A nanobody against an OmpH family outer membrane protein

A phenylalanine sits amid the helical surface that concerns us here, with leucines, lysines and an aspartate around it. It belongs to an OmpH family outer membrane protein from a Deltaproteobacteria bacterium. Every structure and effect described comes from computational prediction, and real binding may differ.

The target sequence: MRDRVTGGKSGRRARVALGLAAIVVGLGAARPAAAEQKIAVIDMQRALNECDAGKRAKEQVKAKFERSQNQLKKQRDDLDRLKGDYERKATVLKEEERRNLEKDLESRGLEFKRKYEDFQRELKETDAELTKSIVEELYGLVRDYGEKHGYTLVLEASSGALLYNDKTVDVTDEIVKLHNASAHKEASKRSLDKE

The starting nanobody, numbered sequentially along its chain: QVQLQESGGGLVQAGGSLRLSCAASGILLILFDVAWYRQTPGKQRERIAIILAGGAIEYVDSVKGRFTISRDDAKNTMYLQMNSLIPEDTAVYYCNLPNGLRLLPYEFWGRGTQVTVSS

Predicted complex (target, then binder):
Amino acid sequence: MRDRVTGGKSGRRARVALGLAAIVVGLGAARPAAAEQKIAVIDMQRALNECDAGKRAKEQVKAKFERSQNQLKKQRDDLDRLKGDYERKATVLKEEERRNLEKDLESRGLEFKRKYEDFQRELKETDAELTKSIVEELYGLVRDYGEKHGYTLVLEASSGALLYNDKTVDVTDEIVKLHNASAHKEASKRSLDKE
Amino acid sequence: QVQLQESGGGLVQAGGSLRLSCAASGILLILFDVAWYRQTPGKQRERIAIILAGGAIEYVDSVKGRFTISRDDAKNTMYLQMNSLIPEDTAVYYCNLPNGLRLLPYEFWGRGTQVTVSS
Repeated sequence: MRDRVTGGKSGRRARVALGLAAIVVGLGAARPAAAEQKIAVIDMQRALNECDAGKRAKEQVKAKFERSQNQLKKQRDDLDRLKGDYERKATVLKEEERRNLEKDLESRGLEFKRKYEDFQRELKETDAELTKSIVEELYGLVRDYGEKHGYTLVLEASSGALLYNDKTVDVTDEIVKLHNASAHKEASKRSLDKE
Repeated sequence: QVQLQESGGGLVQAGGSLRLSCAASGILLILFDVAWYRQTPGKQRERIAIILAGGAIEYVDSVKGRFTISRDDAKNTMYLQMNSLIPEDTAVYYCNLPNGLRLLPYEFWGRGTQVTVSS
């Protein structure tokens, strides 16, 4: 039933609330609105990849990846060539020469494996280090934004509990803008301090 | 530039076979775990097969015994042999290099190839 009771309060003498159980009279007879929860959604992975700091971090990880991949490719190509030489020559080499070539293959293979493992570890460590600092900054901005704008809750889009959200509750772009603005202020402050 | 390109999809009758290929450029597959995913309309992508860097192979139950993942590191290509196909296998199939990276995850996906299994 729609609330059509109007609160006519001025001009009435002694409007007594007729007991709470029977009250539909007097001022303030309007039905209270349901309490509204102000909820936002943030996509942290998108914020990480779209902010300026995240783009720069991505280029650092990409550059490290490309340098290491090129070095490993050269080692792999050299190892494959040496394996091909061994396969072509193994039955015609003197025993000492064959053993020396096998030992060289084994040594180079071990070195390649060690460098491959180092590459994987270093890439993951670099990604984690750069991601951690940026994500911590983004979380701080989300908390400050939520408090400033009166949000009851901010949900992370990949939480597993979020099955649907309207685009109007998504604050990702605004958080990205805030992060970029904060980084520019810090860069400008450092330039002034050094002058 | 990293690119993964799937091929070998198409229309096939139930009980038939297909072999999918994923050719890589700008990246060496030997450096990564390699995986196949599939996606049906309205559902999330699901990983169906993976070769871990140590050589271990894992399949989801729905494809075990019917699908075989492999790679040819000399050709920088990975494969999915799909046998005994059923209509439920109809999906877009994607190759992927799962790497655990947060900053580059999207650059390690293929564009997908459609597989349609008719009864």

In the starting model, the binder's CDR1 loop lay against target Phe65, Gln69 and Tyr116, while CDR3 reached from target Lys58 across to Asp127.

Trial 1. The variant carrying A53Q, R102S, L104V and E107N showed better predicted binding. In CDR2, Gln53 gained a hydrogen bond to target Lys124. In CDR3, Ser102 kept the arginine's backbone bonds to target Gln45 and Asp127 and leaned on Thr131 instead of Leu48. Val104 preserved the leucine's contacts, while Asn107 gave up a salt bridge to target Lys58. No single mutation could be credited, and all four were carried forward.

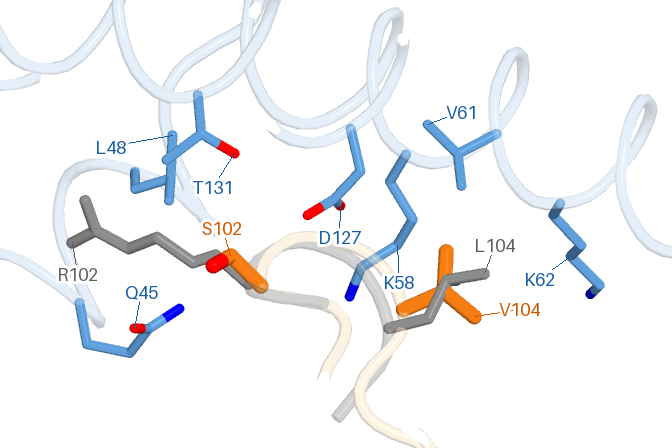
R102S and L104V near target Gln45, Lys58, Val61 and Asp127, with old side chains gray, new ones orange and target residues blue. The close-ups each come from a single predicted structure, whose polar contacts are dashed; the text counts only contacts that most of the models share.

Trial 2. Following L28M, L31M, L101F and L103Q, the binder was predicted to bind far less tightly. No reliable pose emerged. All four leucines had rested on the target, and putting polar glutamine against target Leu48, Ala57, Val61 and Leu130 was one plausible cost.

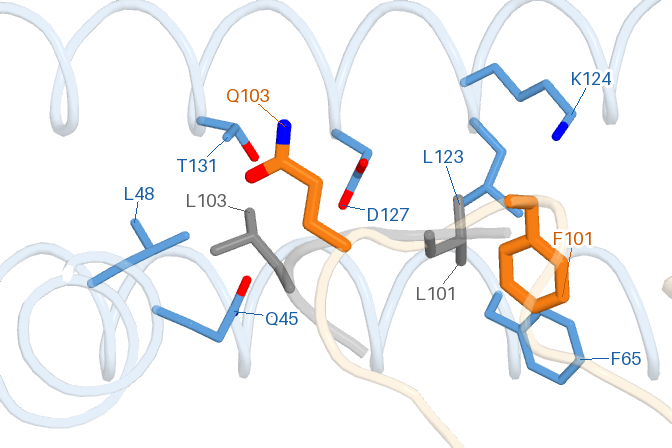
L103Q and L101F overlaid on the earlier pose, near target Leu48, Leu123 and Asp127.

Trial 3. The sequence containing L31Y bound far more loosely in the model, which could not place it confidently. Leu31 had nestled among target Phe65, Gln69, Tyr116 and Phe119. Perhaps a hydroxyl found no partner in those largely aromatic surroundings.

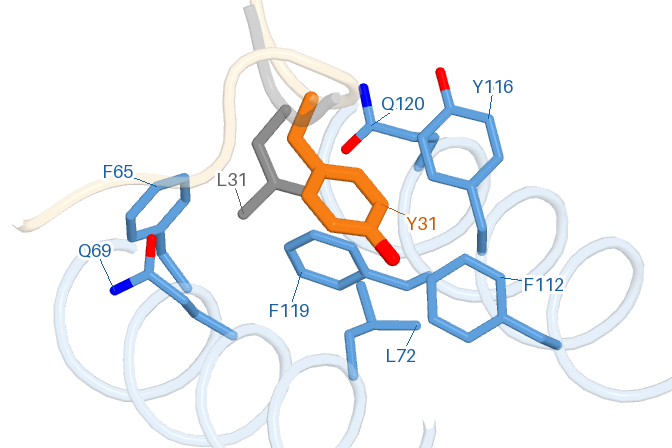
L31Y overlaid on the earlier pose, near target Phe65, Tyr116 and Phe119.

Trial 4. With L31A and L103D, the binder was expected to associate much less readily than the best design so far. Its pose was uncertain. Alanine probably left the aromatic patch underfilled, while aspartate would bring a charge into a greasy site beside target Asp127.

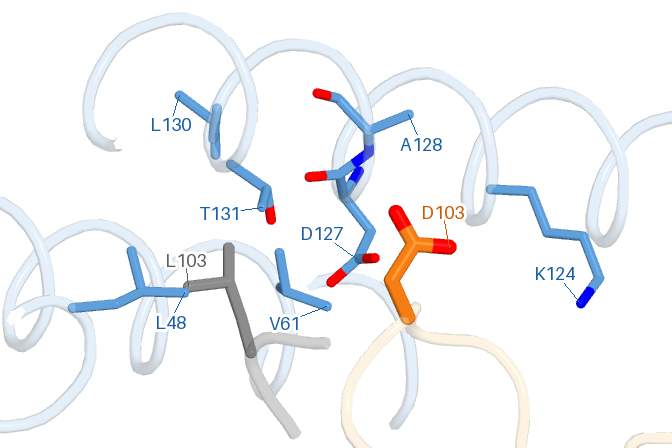
L103D overlaid on the earlier pose, near target Leu48, Asp127 and Leu130.

Trial 5. The L101I variant was predicted to bind far less tightly than the best design so far. Leu101 had lain against target Leu123 and Asp127, but its isomer gave no trustworthy pose. That suggested shape mattered here, since isoleucine branches closer to the backbone.

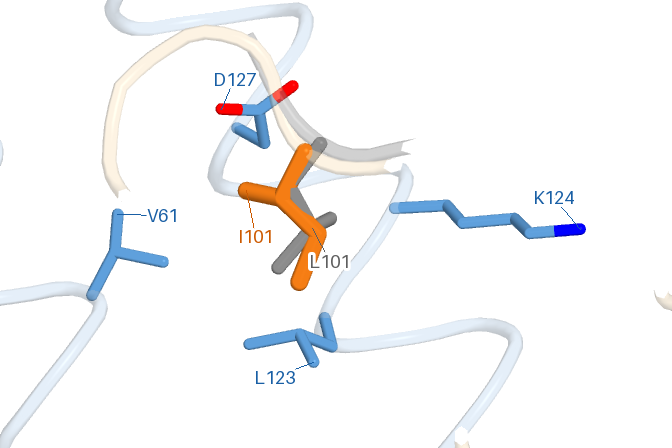
L101I beside target Leu123, Lys124 and Asp127.

Trial 6. The variant with L28F, L101I, L103R and V104L showed much poorer predicted binding. Its placement was unresolved. It repeated a mutation already costly alone, so we learned little about the others, though arginine seemed ill suited to the hydrophobic site of binder Leu103.

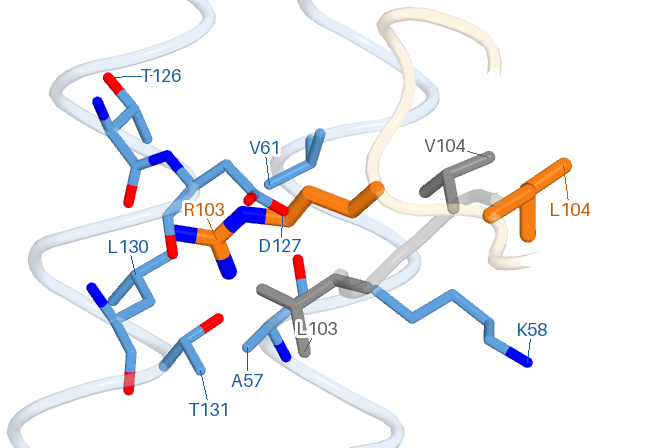
L103R and V104L overlaid on the earlier pose, near target Lys58, Val61 and Leu130.

Trial 7. Following I30M, L31M, F32L and L101V, the binder was expected to hold the target far less tightly. No dependable pose remained. Three neighbouring CDR1 residues that had covered target Phe65 and Tyr116 changed along with Leu101, so the loss could not be apportioned.

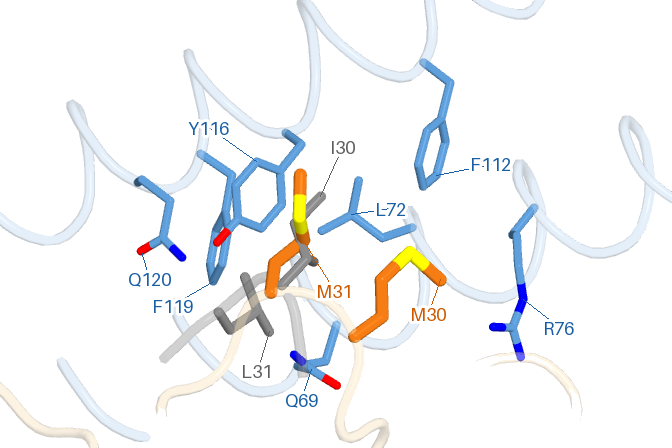
L31M and I30M near target Phe112, Tyr116 and Phe119.

Trial 8. The sequence containing L28F, I30S, F32S and Y106F was modelled as binding far more loosely. Its pose was doubtful. Binder Ile30 and Phe32 had pressed against target Tyr116 and Phe65 respectively, and small polar serines probably could not replace that hydrophobic surface.

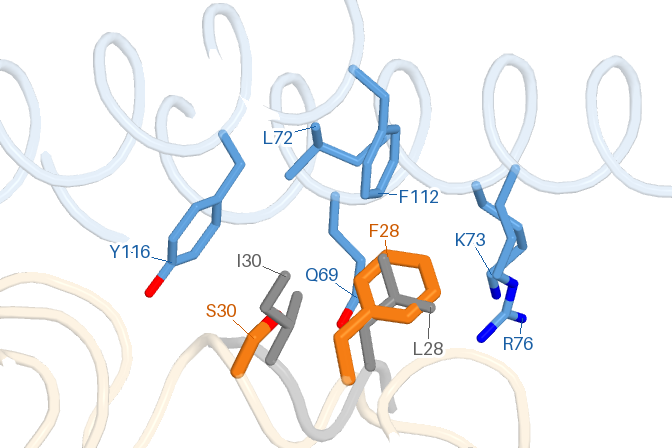
L28F and I30S overlaid on the earlier pose, near target Gln69, Lys73 and Tyr116.

Trial 9. With I30T, predicted association was much weaker than for the best design so far. Ile30 had both packed against target Tyr116 and bonded to it through the backbone, whereas threonine yielded no credible pose. Threonine retains the branching, so the loss of nonpolar bulk was a likely cause.

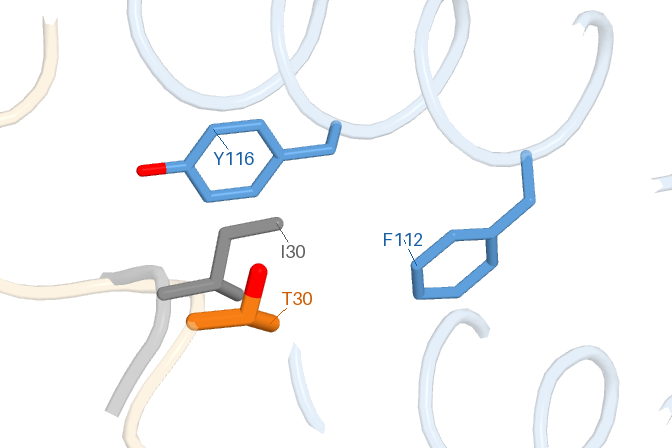
I30T beside target Phe112 and Tyr116.

Trial 10. The variant with I27S and L101D was predicted to bind far less tightly. It could not be positioned reliably. Binder Ile27 had only grazed target Gln69, so suspicion fell on Asp101, which would bring a negative charge up to target Asp127.

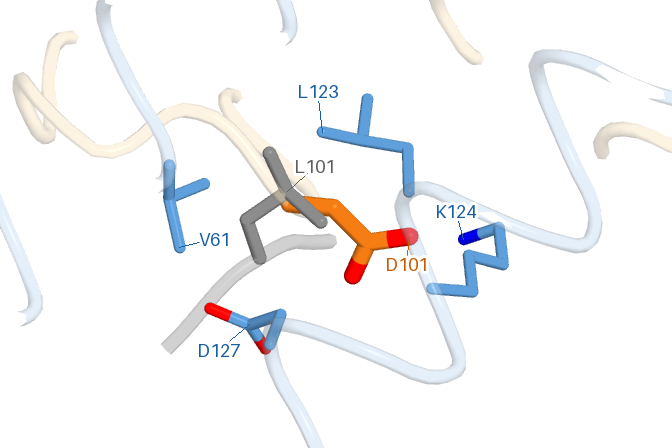
L101D overlaid on the earlier pose, near target Leu123, Lys124 and Asp127.

Trial 11. The variant with I30M, L31M, G100N and S102P showed poorer predicted binding. Its pose was unsettled. The methionines altered residues facing target Tyr116, and proline, lacking an amide hydrogen, may have disrupted the backbone bonding of Ser102. Binder Gly100 had made no lasting contact.

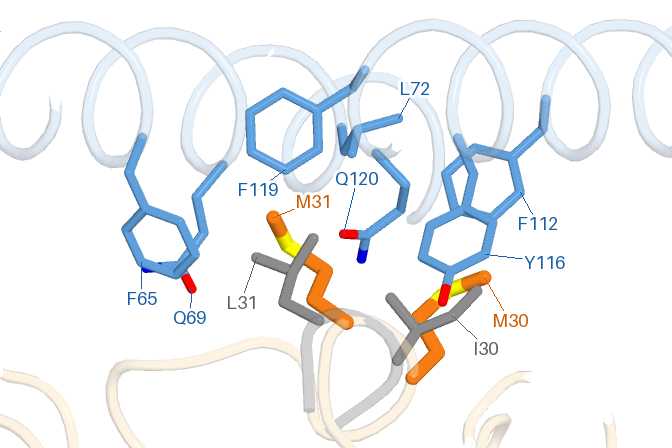
L31M and I30M near target Phe65, Tyr116 and Phe119.

Trial 12. Following P98S, the binder was predicted to bind more tightly. Neither residue touched the target steadily, so contacts did not explain the gain; serine may have let CDR3 settle more comfortably. The mutation was carried forward.

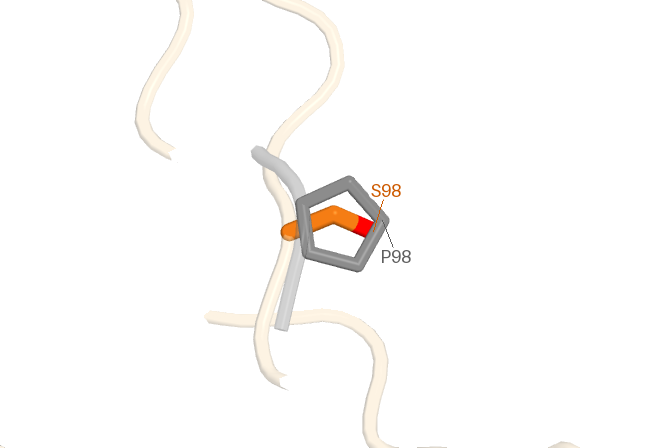
P98S, with no target residue close enough to draw.

Trial 13. The sequence containing L31V bound far more loosely in the model. Leucine had reached target Phe65, Gln69 and Tyr116, but valine touched only Phe65. The shorter side chain apparently could not span the patch.

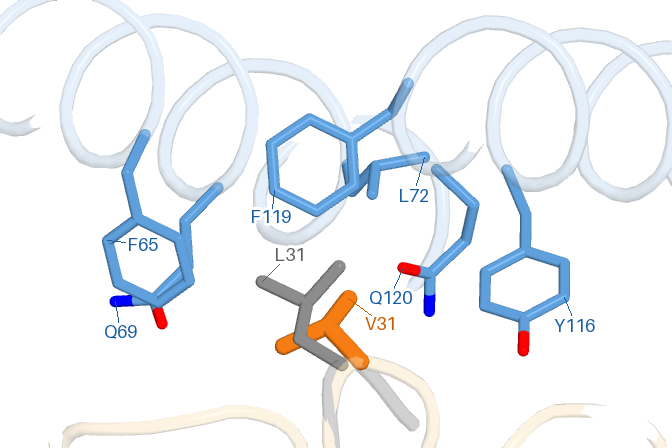
L31V near target Phe65, Gln69 and Tyr116.

Trial 14. With L31F and L52T, the binder was expected to associate more readily than the best design so far. Phe31 kept the leucine's contacts and added target Ser68 and Leu72, although binder Gln53 lost its bond to target Lys124. Position 52 stayed out of contact, so fuller packing by a ring without tyrosine's hydroxyl was the likelier, though untested, explanation. Both mutations were kept.

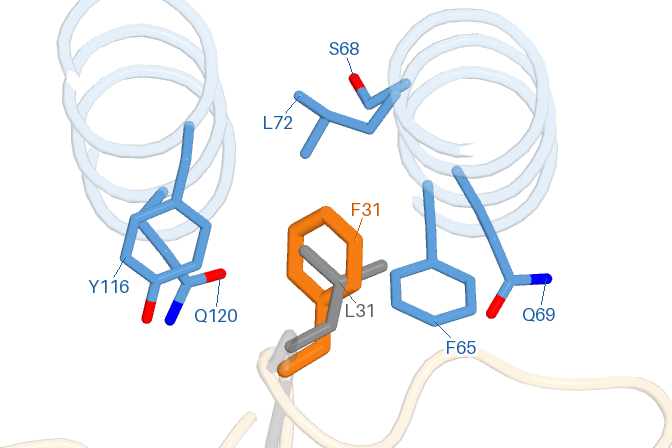
L31F among target Phe65, Ser68, Gln69, Leu72 and Tyr116.

Trial 15. The variant with Q53I, A56S, N99R and Y106F was predicted to bind far less tightly. Ile53 lost the glutamine's hydrogen bond to target Gln120, while Arg99 formed one. Ser56 made no steady contact, and Phe106 stayed on target Phe65. Packing shifted elsewhere, including the loss of binder Phe31's contact with target Ser68. Removing a polar partner at position 53 may have contributed, but the contacts hardly explained so large a drop.

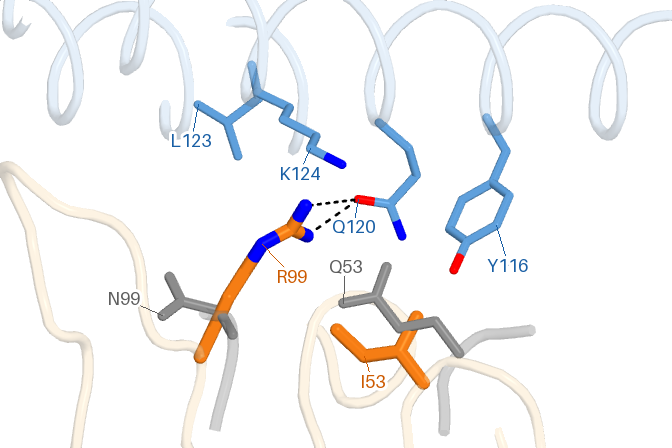
Q53I and N99R near target Tyr116, Gln120 and Lys124.

Trial 16. The L101V variant showed much poorer predicted binding. Leu101 had lain along target Leu123, Lys124 and Asp127, and valine left the pose uncertain. As with isoleucine, branching beside the backbone seemed unsuitable.

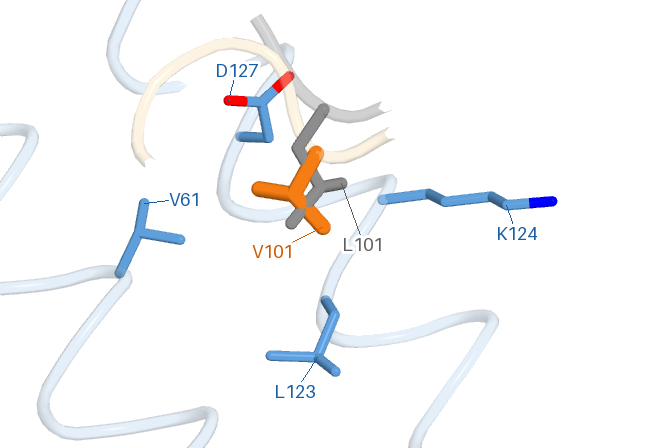
L101V beside target Leu123, Lys124 and Asp127.

Trial 17. Following I30N and V104F, the binder was expected to bind less tightly. Asn30 kept its contacts with target Tyr116 and added a hydrogen bond to Arg76, while Phe104 met the same target residues as valine: Lys58, Val61 and Lys62. No lost contact explained the result, but polarity at 30 or bulk at 104 might have.

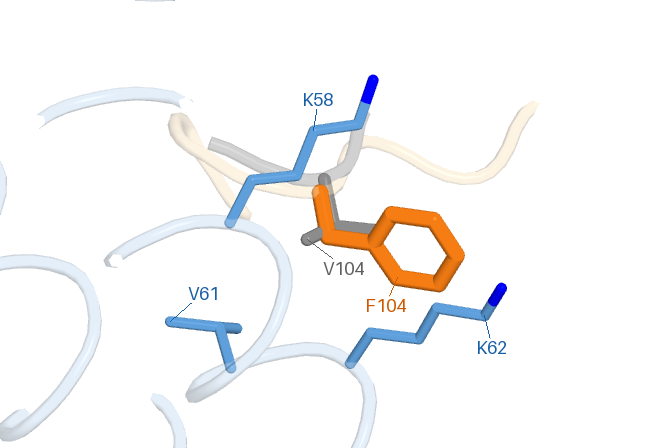
V104F against target Lys58, Val61 and Lys62.

Trial 18. The sequence containing L28E, N99R, G100N and P105K bound more tightly in the model. Glu28 kept the leucine's contacts with target Gln69 and Lys73, left Leu72, and formed a salt bridge with Arg76, a natural fit for this positively charged edge. Arg99 bonded to target Gln120 as binder Gln53 switched from there to Tyr116. Asn100 and Lys105 made no steady contact. Binder Ile30 lost its backbone bond but gained target Phe112, and binder Phe31 reached target Phe119. All four mutations were kept, with the credit undivided.

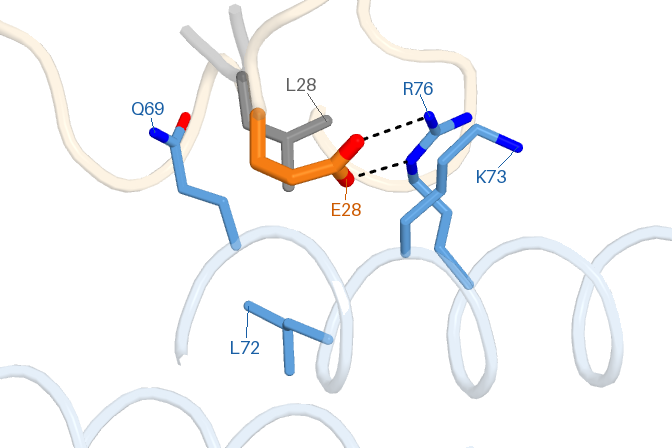
L28E near target Gln69, Leu72, Lys73 and Arg76.

That design was the overall best, with a confidently modelled interface and far better predicted binding than the start.

Its sequence: QVQLQESGGGLVQAGGSLRLSCAASGIELIFFDVAWYRQTPGKQRERIAIITQGGAIEYVDSVKGRFTISRDDAKNTMYLQMNSLIPEDTAVYYCNLSRNLSLVKYNFWGRGTQVTVSS

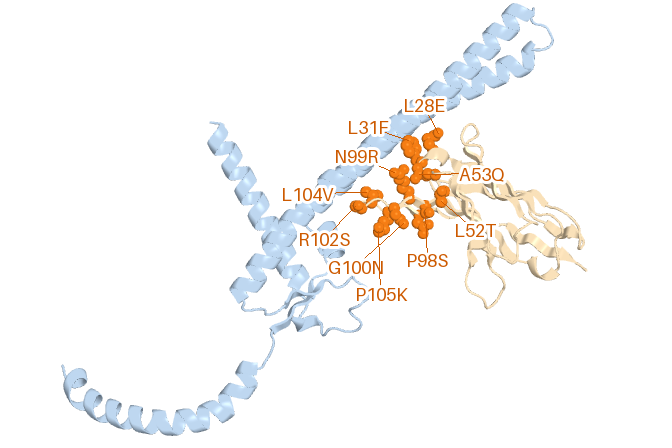
The whole final complex, with the target pale blue, the binder pale orange and side chains changed from the start as orange spheres.

So what did this target want? The predictions favored hydrophobic cover for two patches. Around target Phe65 and Tyr116, that meant binder Ile30, Phe31, Phe32 and Tyr106. Around target Leu48, Val61 and Leu123, it meant Leu101, Leu103 and Val104, with the backbone at 102 and 103 bonding to target Asp127. Around these patches, the favored design offered polar partners: Glu28 for target Arg76, Gln53 for Tyr116 and Arg99 for Gln120, none tested alone. Serine was preferred to proline at 98.

The clearest things to avoid were threonine at 30, valine or tyrosine at 31, and isoleucine or valine at 101. Aspartate at 101 and polar or charged residues at 103 also fared badly in the predictions, though only alongside other mutations.